The target is an AMIN-like domain-containing protein from a Gemmatimonadota bacterium, with the sequence: MTEVDYGEFDPSEVALSMPWTRNTISRDPDPEDAPARLTDVSTSRSRGYDRVVFSFSPELPGYRFTQTAESGGGCDGTEPLSDAPGHVVVEFTRAVSNEGGSPLVGDRNRSTDFPALADAVQACDQDDTVRWLLGTSGVVDYRILEIMGEPRLVVDLRHP

The starting design is a 64-residue minibinder: MKNKDYGVIYIKIDPKGEFRAPANVSMTKEQLEKIFDILLKHFKDDPEAIEKLKKLKEKYLKLI

Folding the sequences together gives this model.
Amino acid sequence: MTEVDYGEFDPSEVALSMPWTRNTISRDPDPEDAPARLTDVSTSRSRGYDRVVFSFSPELPGYRFTQTAESGGGCDGTEPLSDAPGHVVVEFTRAVSNEGGSPLVGDRNRSTDFPALADAVQACDQDDTVRWLLGTSGVVDYRILEIMGEPRLVVDLRHP
Amino acid sequence: MKNKDYGVIYIKIDPKGEFRAPANVSMTKEQLEKIFDILLKHFKDDPEAIEKLKKLKEKYLKLI
Repeated sequence: MTEVDYGEFDPSEVALSMPWTRNTISRDPDPEDAPARLTDVSTSRSRGYDRVVFSFSPELPGYRFTQTAESGGGCDGTEPLSDAPGHVVVEFTRAVSNEGGSPLVGDRNRSTDFPALADAVQACDQDDTVRWLLGTSGVVDYRILEIMGEPRLVVDLRHP
Repeated sequence: MKNKDYGVIYIKIDPKGEFRAPANVSMTKEQLEKIFDILLKHFKDDPEAIEKLKKLKEKYLKLI
């Protein structure tokens, strides 16, 4: 299991040095790439922040992170999907999270008892767009890091 | 680069060490130095990686 030194390096530690923000963060997708597959979403609590990791294959998609009070609904956008007082809405563009209609992520609606993250819900997986709602305990700072070797977006939500 | 994906920091050490800061996020010299401290400590026994990292650090500190 243990091999060369750089094989043990996990770039997610670098996320600790990323600046906190409440502003929109976005990146357009590469138009030449096939849609990226969102294959896993993990949540965890750490000292000072909660972490959400979105895992993709074979590369990262485009994305837009937006801080809002309202959750919004599913693909049709009619009913709120989260009762949290704040939300970081994550929209992945040129992305899919299903294979033949079968979801790739198993736990697509989870309630957490974390200081910043109250819930995490997949709101939509349609038209090469995947949207997730990160329900938060109010307006929170967040930071992100892109990892390309094992493609992931690391998202930290600052504890209030 | 094929698109205008100009994050402040884009580092590829191979192959699991590739990461990038988002394009529209500003970083301070202190934040940048902490990133390189993490990397230099991890690769301390790899002289070729250390050389690449020191050159990248100089490059990025001049850009901010």

The site combines a target strand, I144 to I147, with a largely hydrophobic surface formed by target Y6, F9, V14, M18 and P19. The binder's second strand makes backbone hydrogen bonds to target E146 and M148, the following loop covers target I25, and the first helix lies along the hydrophobic surface. All structures here are computed, and every binding outcome is inferred from them without measurement. Each variant mutates the best binder so far, called the parent sequence.

## Variant 1

The mutations are K to T at position 2, E to R at 18 and F to K at 19. Binder K2 has no stable contact, E18 pairs with target M148, and F19 rests among target P11, V14, L145 and I147. With these changes, predicted binding goes down, and the parent sequence is kept. No reliable pose emerges, but placing a charge in the hydrophobic site of F19 is a plausible cause.

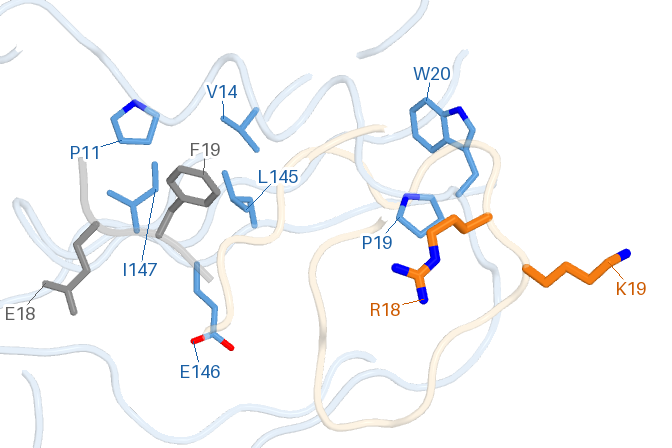
F to K at 19 and E to R at 18, overlaid on the parent pose near target V14, L145 and I147, with old side chains gray, new ones orange and target residues blue. Only one of the repeated predictions is pictured each time, with dashes for its possible hydrogen bonds; the description keeps to bonds found in a majority of the models.

## Variant 2

This variant carries E to W at position 18, M to L at 27 and D to M at 46. Originally, E18 pairs with target M148, M27 covers target M18 and P19, and D46 grazes target Y6. The modelled complex stays about as stable as before, and the mutations are not retained. W18 and L27 preserve the old contacts, as may be expected where backbone bonding or a similar side chain is involved. Binder M46, I13, D14 and A49 gather against target Y6 while A21 leaves target M18, with no net benefit.

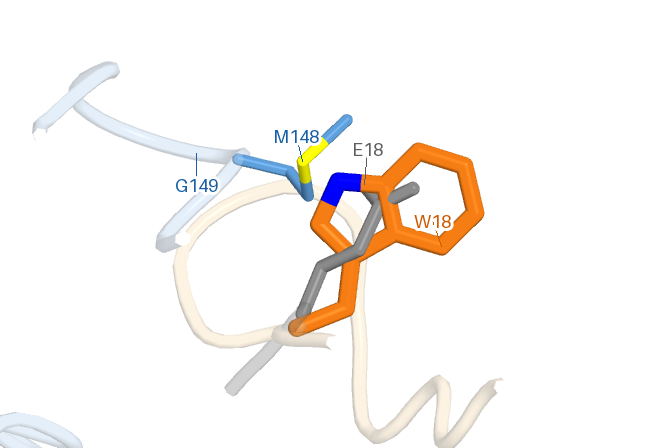
E to W at 18, beside target M148 and G149.

## Variant 3

Here E to W at position 18 recurs with F to V at 19 and H to L at 42. Besides the strand contacts of E18 and F19, this involves H42, which touches target E8 and F9 and hydrogen bonds to the latter's backbone. Association is predicted to be disfavored relative to the parent sequence, and the pose is uncertain. Since W18 is tolerated in variant 2, the smaller V19 or the loss of histidine is the likelier cause.

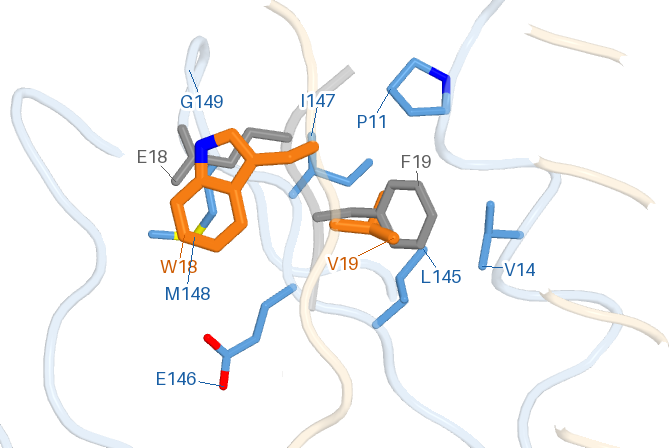
F to V at 19 and E to W at 18, with target V14, L145, I147 and M148.

## Variant 4

The mutations D to E at position 5 and K to R at 34 both conserve charge. D5 forms a salt bridge with target R27, and K34 brushes target S17. In prediction, the variant looks like neither a better nor a worse binder, so the parent sequence stands. Conserved charge may explain this, although the new contacts cannot be assigned reliably.

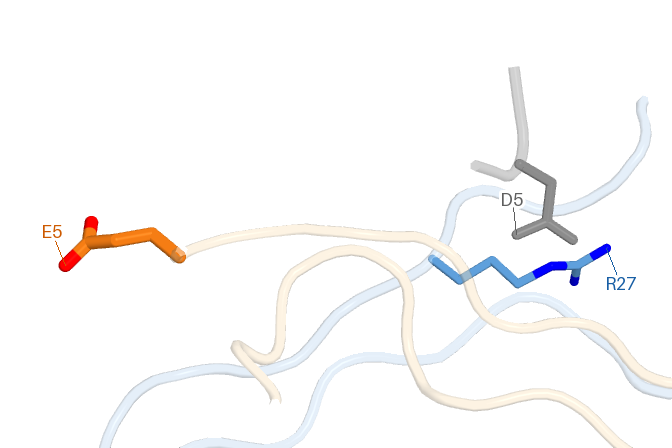
D to E at 5, overlaid on the parent pose near target R27.

## Variant 5

This variant combines N to F at position 3, F to Y at 19 and I to N at 38. N3 has no regular partner, F19 occupies its hydrophobic site, and I38 leans on target E13. With all three included, the binder is expected to underperform the parent sequence. Its placement is unresolved, but the tyrosine hydroxyl and asparagine amide may be costly to bury.

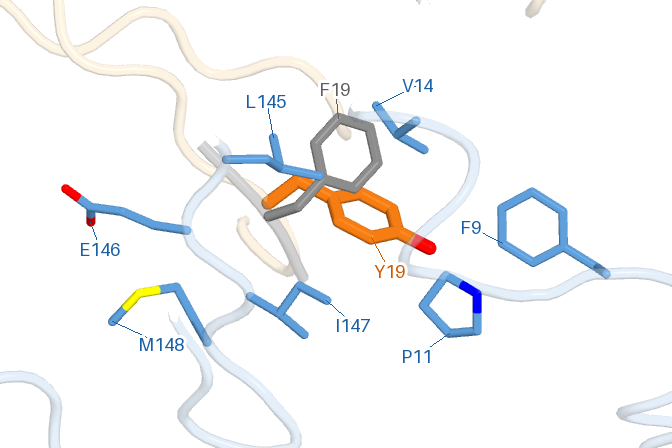
F to Y at 19, among target P11, V14, L145 and I147.

## Variant 6

The mutations are N to Y at position 3, R to F at 20 and P to I at 22. N3 lacks lasting contacts, and P22 sits against target I25 and I144. R20 touches target R27 and M148 and holds target E146 through both a backbone hydrogen bond and a salt bridge. Predictions suggest that the set may render the binder less potent than the parent sequence. No dependable pose results; losing the salt bridge or the rigidity of proline could contribute.

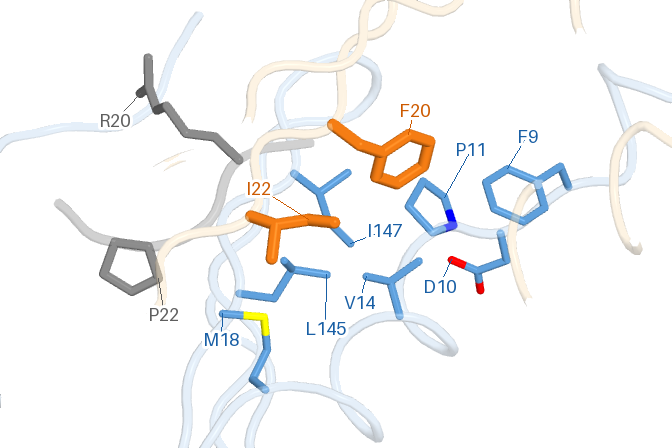
R to F at 20 and P to I at 22, overlaid on the parent pose with target F9, V14, M18 and L145.

## Variant 7

Here R to Q at position 20 accompanies F to M at 43. R20 pairs with target E146, while F43 meets target Y6 and F9. Computed binding goes down relative to the parent sequence, with no clear docking arrangement. Glutamine cannot form a salt bridge and methionine lacks an aromatic ring, so either loss might matter.

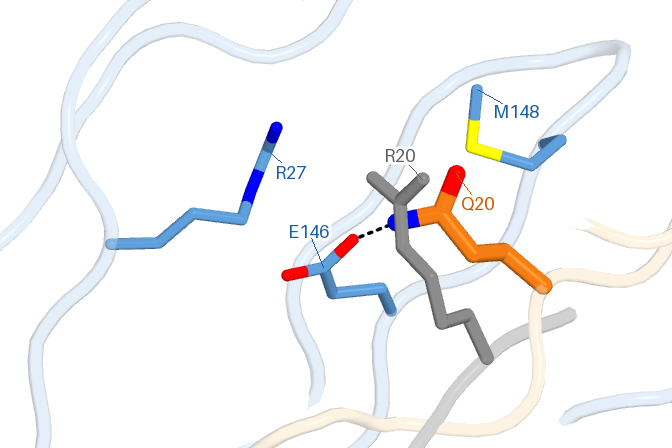
R to Q at 20, with target R27, E146 and M148.

## Variant 8

The single mutation L to E at position 39 replaces a helix residue lying against target F9. Owing to this change, the complex is predicted to weaken. Although the new geometry is uncertain, a carboxylate is probably a poor partner for a phenyl ring, since burying it sacrifices hydration.

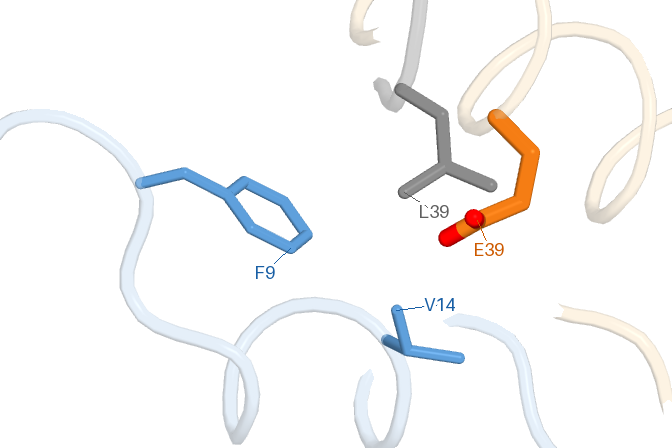
L to E at 39, near target F9 and V14.

## Variant 9

This variant has Y to F at position 10 and K to E at 16. Y10 contacts target M148, and K16 forms a salt bridge with target E150. The modelled association is disfavored relative to the parent sequence, and no pose is trustworthy. Charge reversal could repel target E150, though removal of the tyrosine hydroxyl cannot be excluded as a cause.

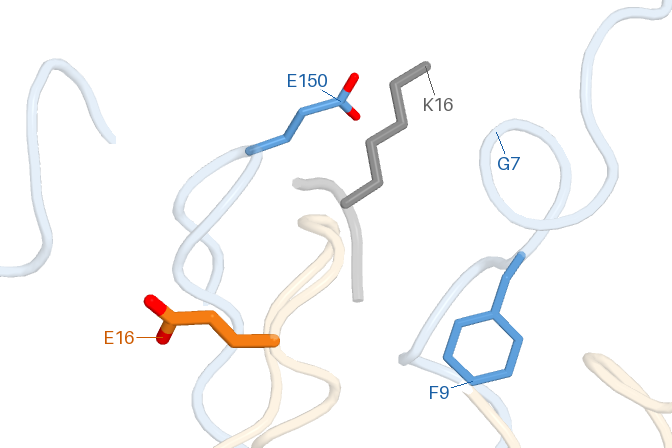
K to E at 16, overlaid on the parent pose near target G7, F9 and E150.

## Variant 10

The mutations are R to L at position 20, N to K at 24 and I to A at 35. R20 bridges to target E146, N24 skims target T24 to S26, and I35 covers target V14 and S17. As modelled, this looks like a worse binder than the parent sequence. Its contacts are undetermined, but the missing charge at 20 and reduced bulk at 35 are reasonable suspects.

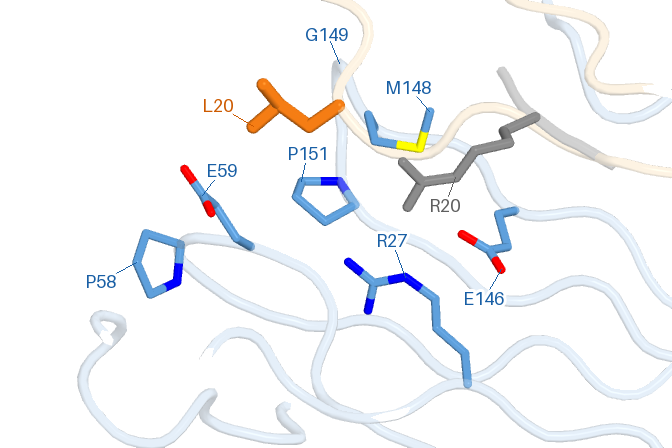
R to L at 20, overlaid on the parent pose near target R27, E146 and M148.

## Variant 11

Here E to I at position 18 joins N to S at 24 and D to R at 45. E18 pairs with target M148, N24 makes only glancing contact, and D45 has no consistent partner. As long as these mutations are included, the binder is predicted to underperform the parent sequence. It cannot be placed with confidence, and the original contacts offer no clear explanation.

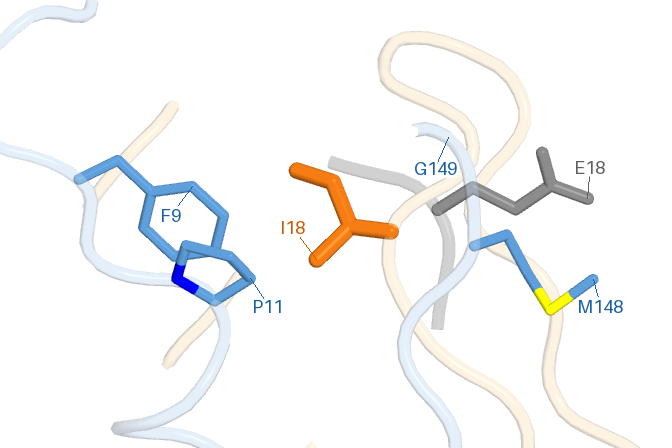
E to I at 18, with target F9, P11, M148 and G149.

## Variant 12

The mutation A to P at position 23 alters a loop residue with no persistent target contact. By prediction, it may render the binder far more potent, and this variant becomes the parent sequence. P23 now rests against target R27. Because proline restricts the backbone, consecutive prolines at 22 and 23 may also hold the loop in its bound shape, lowering the entropic cost of association.

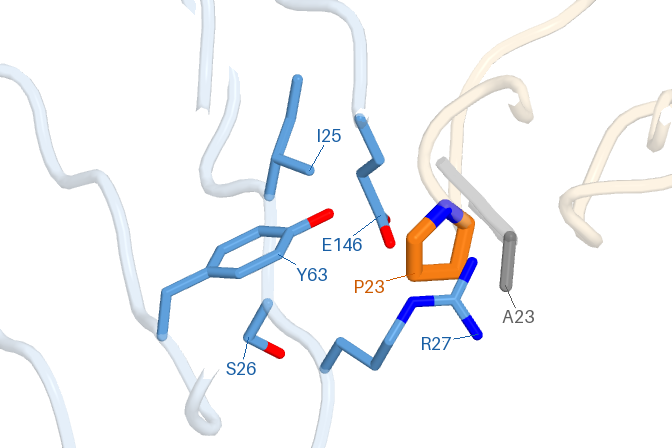
A to P at 23, near target I25, S26, R27 and Y63.

## Variant 13

The mutations are G to V at position 17, K to R at 34 and I to V at 50. G17 only grazes target F9 and P11, K34 brushes target S17, and I50 has no stable target contact. Predicted binding goes up, and all three enter the parent sequence. V17 packs against target F9 and R34 against target S17, while F19 loses target P11 and A21 loses target M18. Valine suits a strand and adds hydrophobic surface, which may help, but its effect is not isolated.

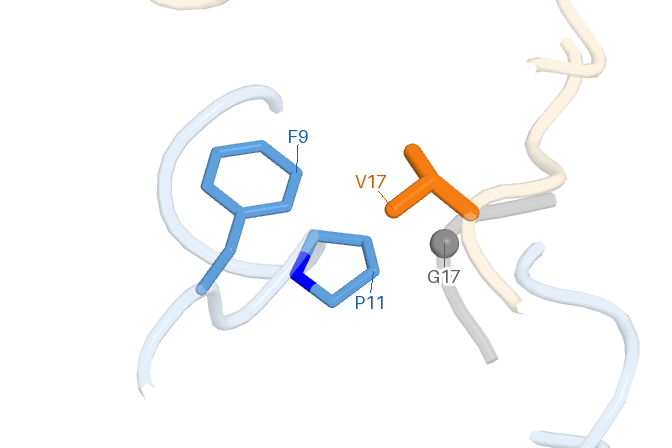
G to V at 17, beside target F9 and P11.

## Variant 14

This variant carries F to G at position 19, R to H at 20 and F to M at 43. In the parent sequence, F19 contacts target V14, L145 and I147, R20 meets target R27 and E146, and F43 touches target Y6. Owing to the combination, the modelled complex weakens greatly and has no well-defined pose. Removing aromatic packing together with the salt bridge probably undermines the center of the interface.

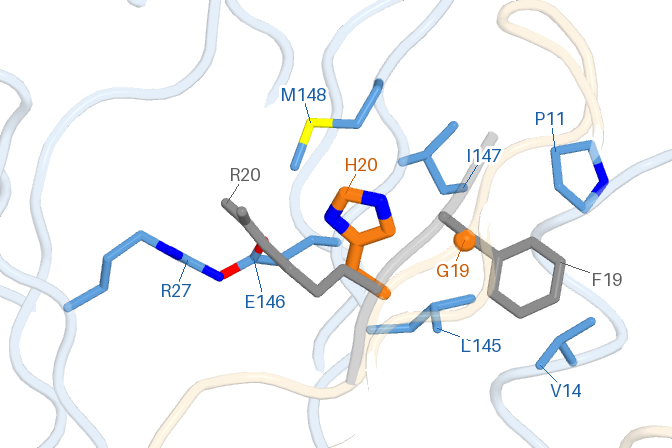
R to H at 20 and F to G at 19, with target V14, R27, L145, E146 and I147.

## Variant 15

The mutation N to D at position 24 adds a charge at a loop residue that now lacks steady contact. Predicted association is on par with the parent sequence, which is kept. D24 only just reaches target S26, so the charge probably remains in solvent.

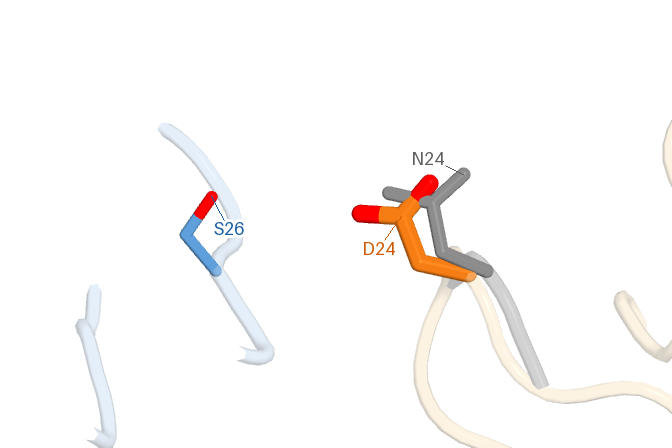
N to D at 24, beside target S26.

## Variant 16

Here P to Q at position 22 replaces the ring lying against target I25 and I144. In the predictions, this looks like a far worse binder than the parent sequence. Q22 touches the same residues and A21 regains target M18, so contacts alone do not explain the decline. Proline probably supplies a backbone constraint and compact nonpolar fit that flexible, polar glutamine cannot.

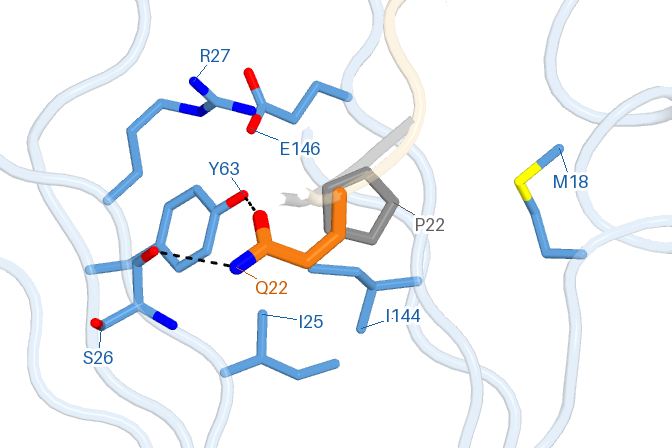
P to Q at 22, among target M18, I25, Y63 and I144.

## Variant 17

The mutations are K to H at position 16, R to P at 20 and E to A at 48. K16 now skims target Y6, R20 bonds to target E146, and E48 has no regular partner. With this set included, the binder is expected to underperform the parent sequence by a wide margin. No credible pose is found. Proline lacks both a positive charge and an amide hydrogen, so it could disrupt strand pairing as well as the salt bridge.

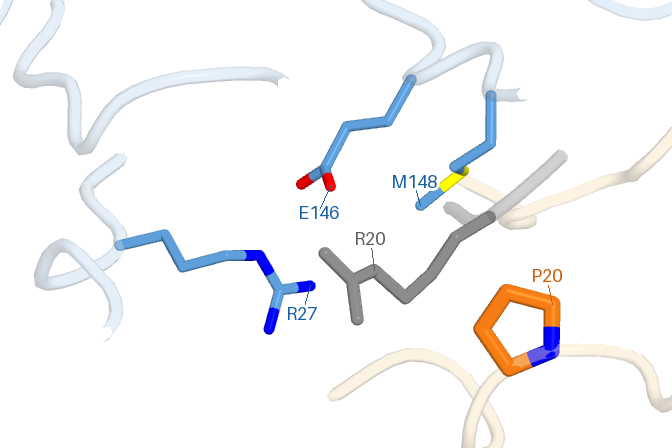
R to P at 20, overlaid on the parent pose near target R27, E146 and M148.

## Variant 18

This variant has L to I at position 32 and I to L at 38, both in the first helix. L32 makes no sustained target contact, whereas I38 touches target F9 and E13. The pair is predicted to render the binder more potent than the parent sequence, and both are retained. L38 additionally reaches target V14, I32 stays off the interface, and target M18 gains binder A21 while losing I35. Leucine's different branching may fit this surface better, although position 32 could contribute indirectly.

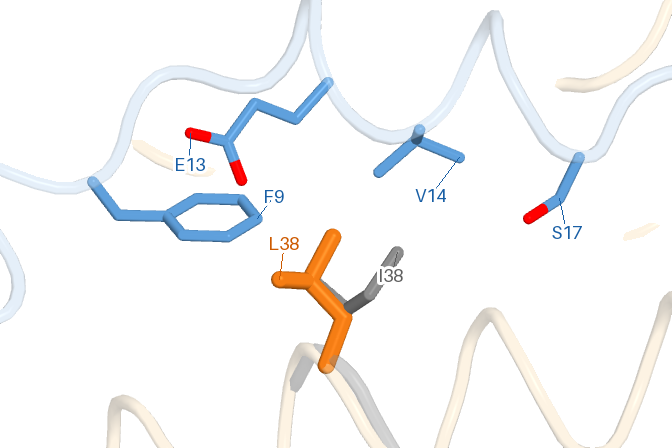
I to L at 38, with target F9, E13, V14 and S17.

## The final design and the demands of the site

Variant 18 is the best design overall, and is predicted to bind far better than the start. It carries G to V at position 17, A to P at 23, L to I at 32, K to R at 34, I to L at 38 and I to V at 50.

Its sequence is: MKNKDYGVIYIKIDPKVEFRAPPNVSMTKEQIERIFDLLLKHFKDDPEAVEKLKKLKEKYLKLI

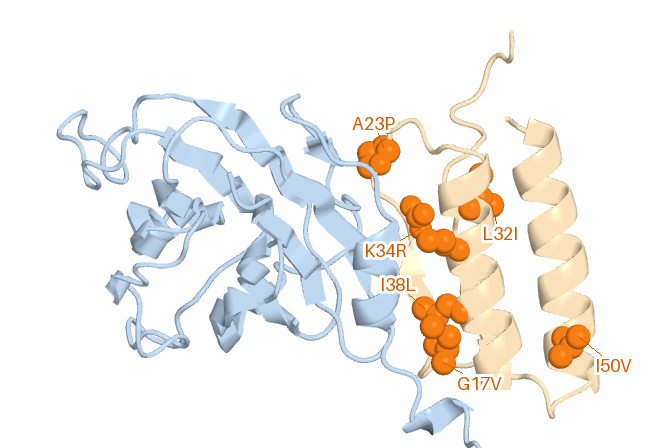
The final complex, with the target pale blue, the binder pale orange and side chains that differ from the start as orange spheres.

The predictions favor a binder strand whose backbone pairs with target M148 and E146 through positions 18 and 20. They favor phenylalanine at 19, against target V14, L145 and I147, and arginine at 20, opposite target E146. Every variant replacing either fares worse, although each also carries other mutations.

In the adjoining loop, single mutations support proline at both 22 and 23, facing target I25, I144 and R27. Around target Y6, F9 and V14, the favored design presents nonpolar side chains at binder V17, I35, L38, L39 and F43, with H42 alongside. Of these, only position 39 is tested alone.

The predictions argue against a negative charge at 39 or a flexible polar residue at 22 and, less directly, against small or polar residues at 19 and loss of arginine at 20. Additional peripheral contacts, such as those around target Y6 or S26, bring no evident predicted gain.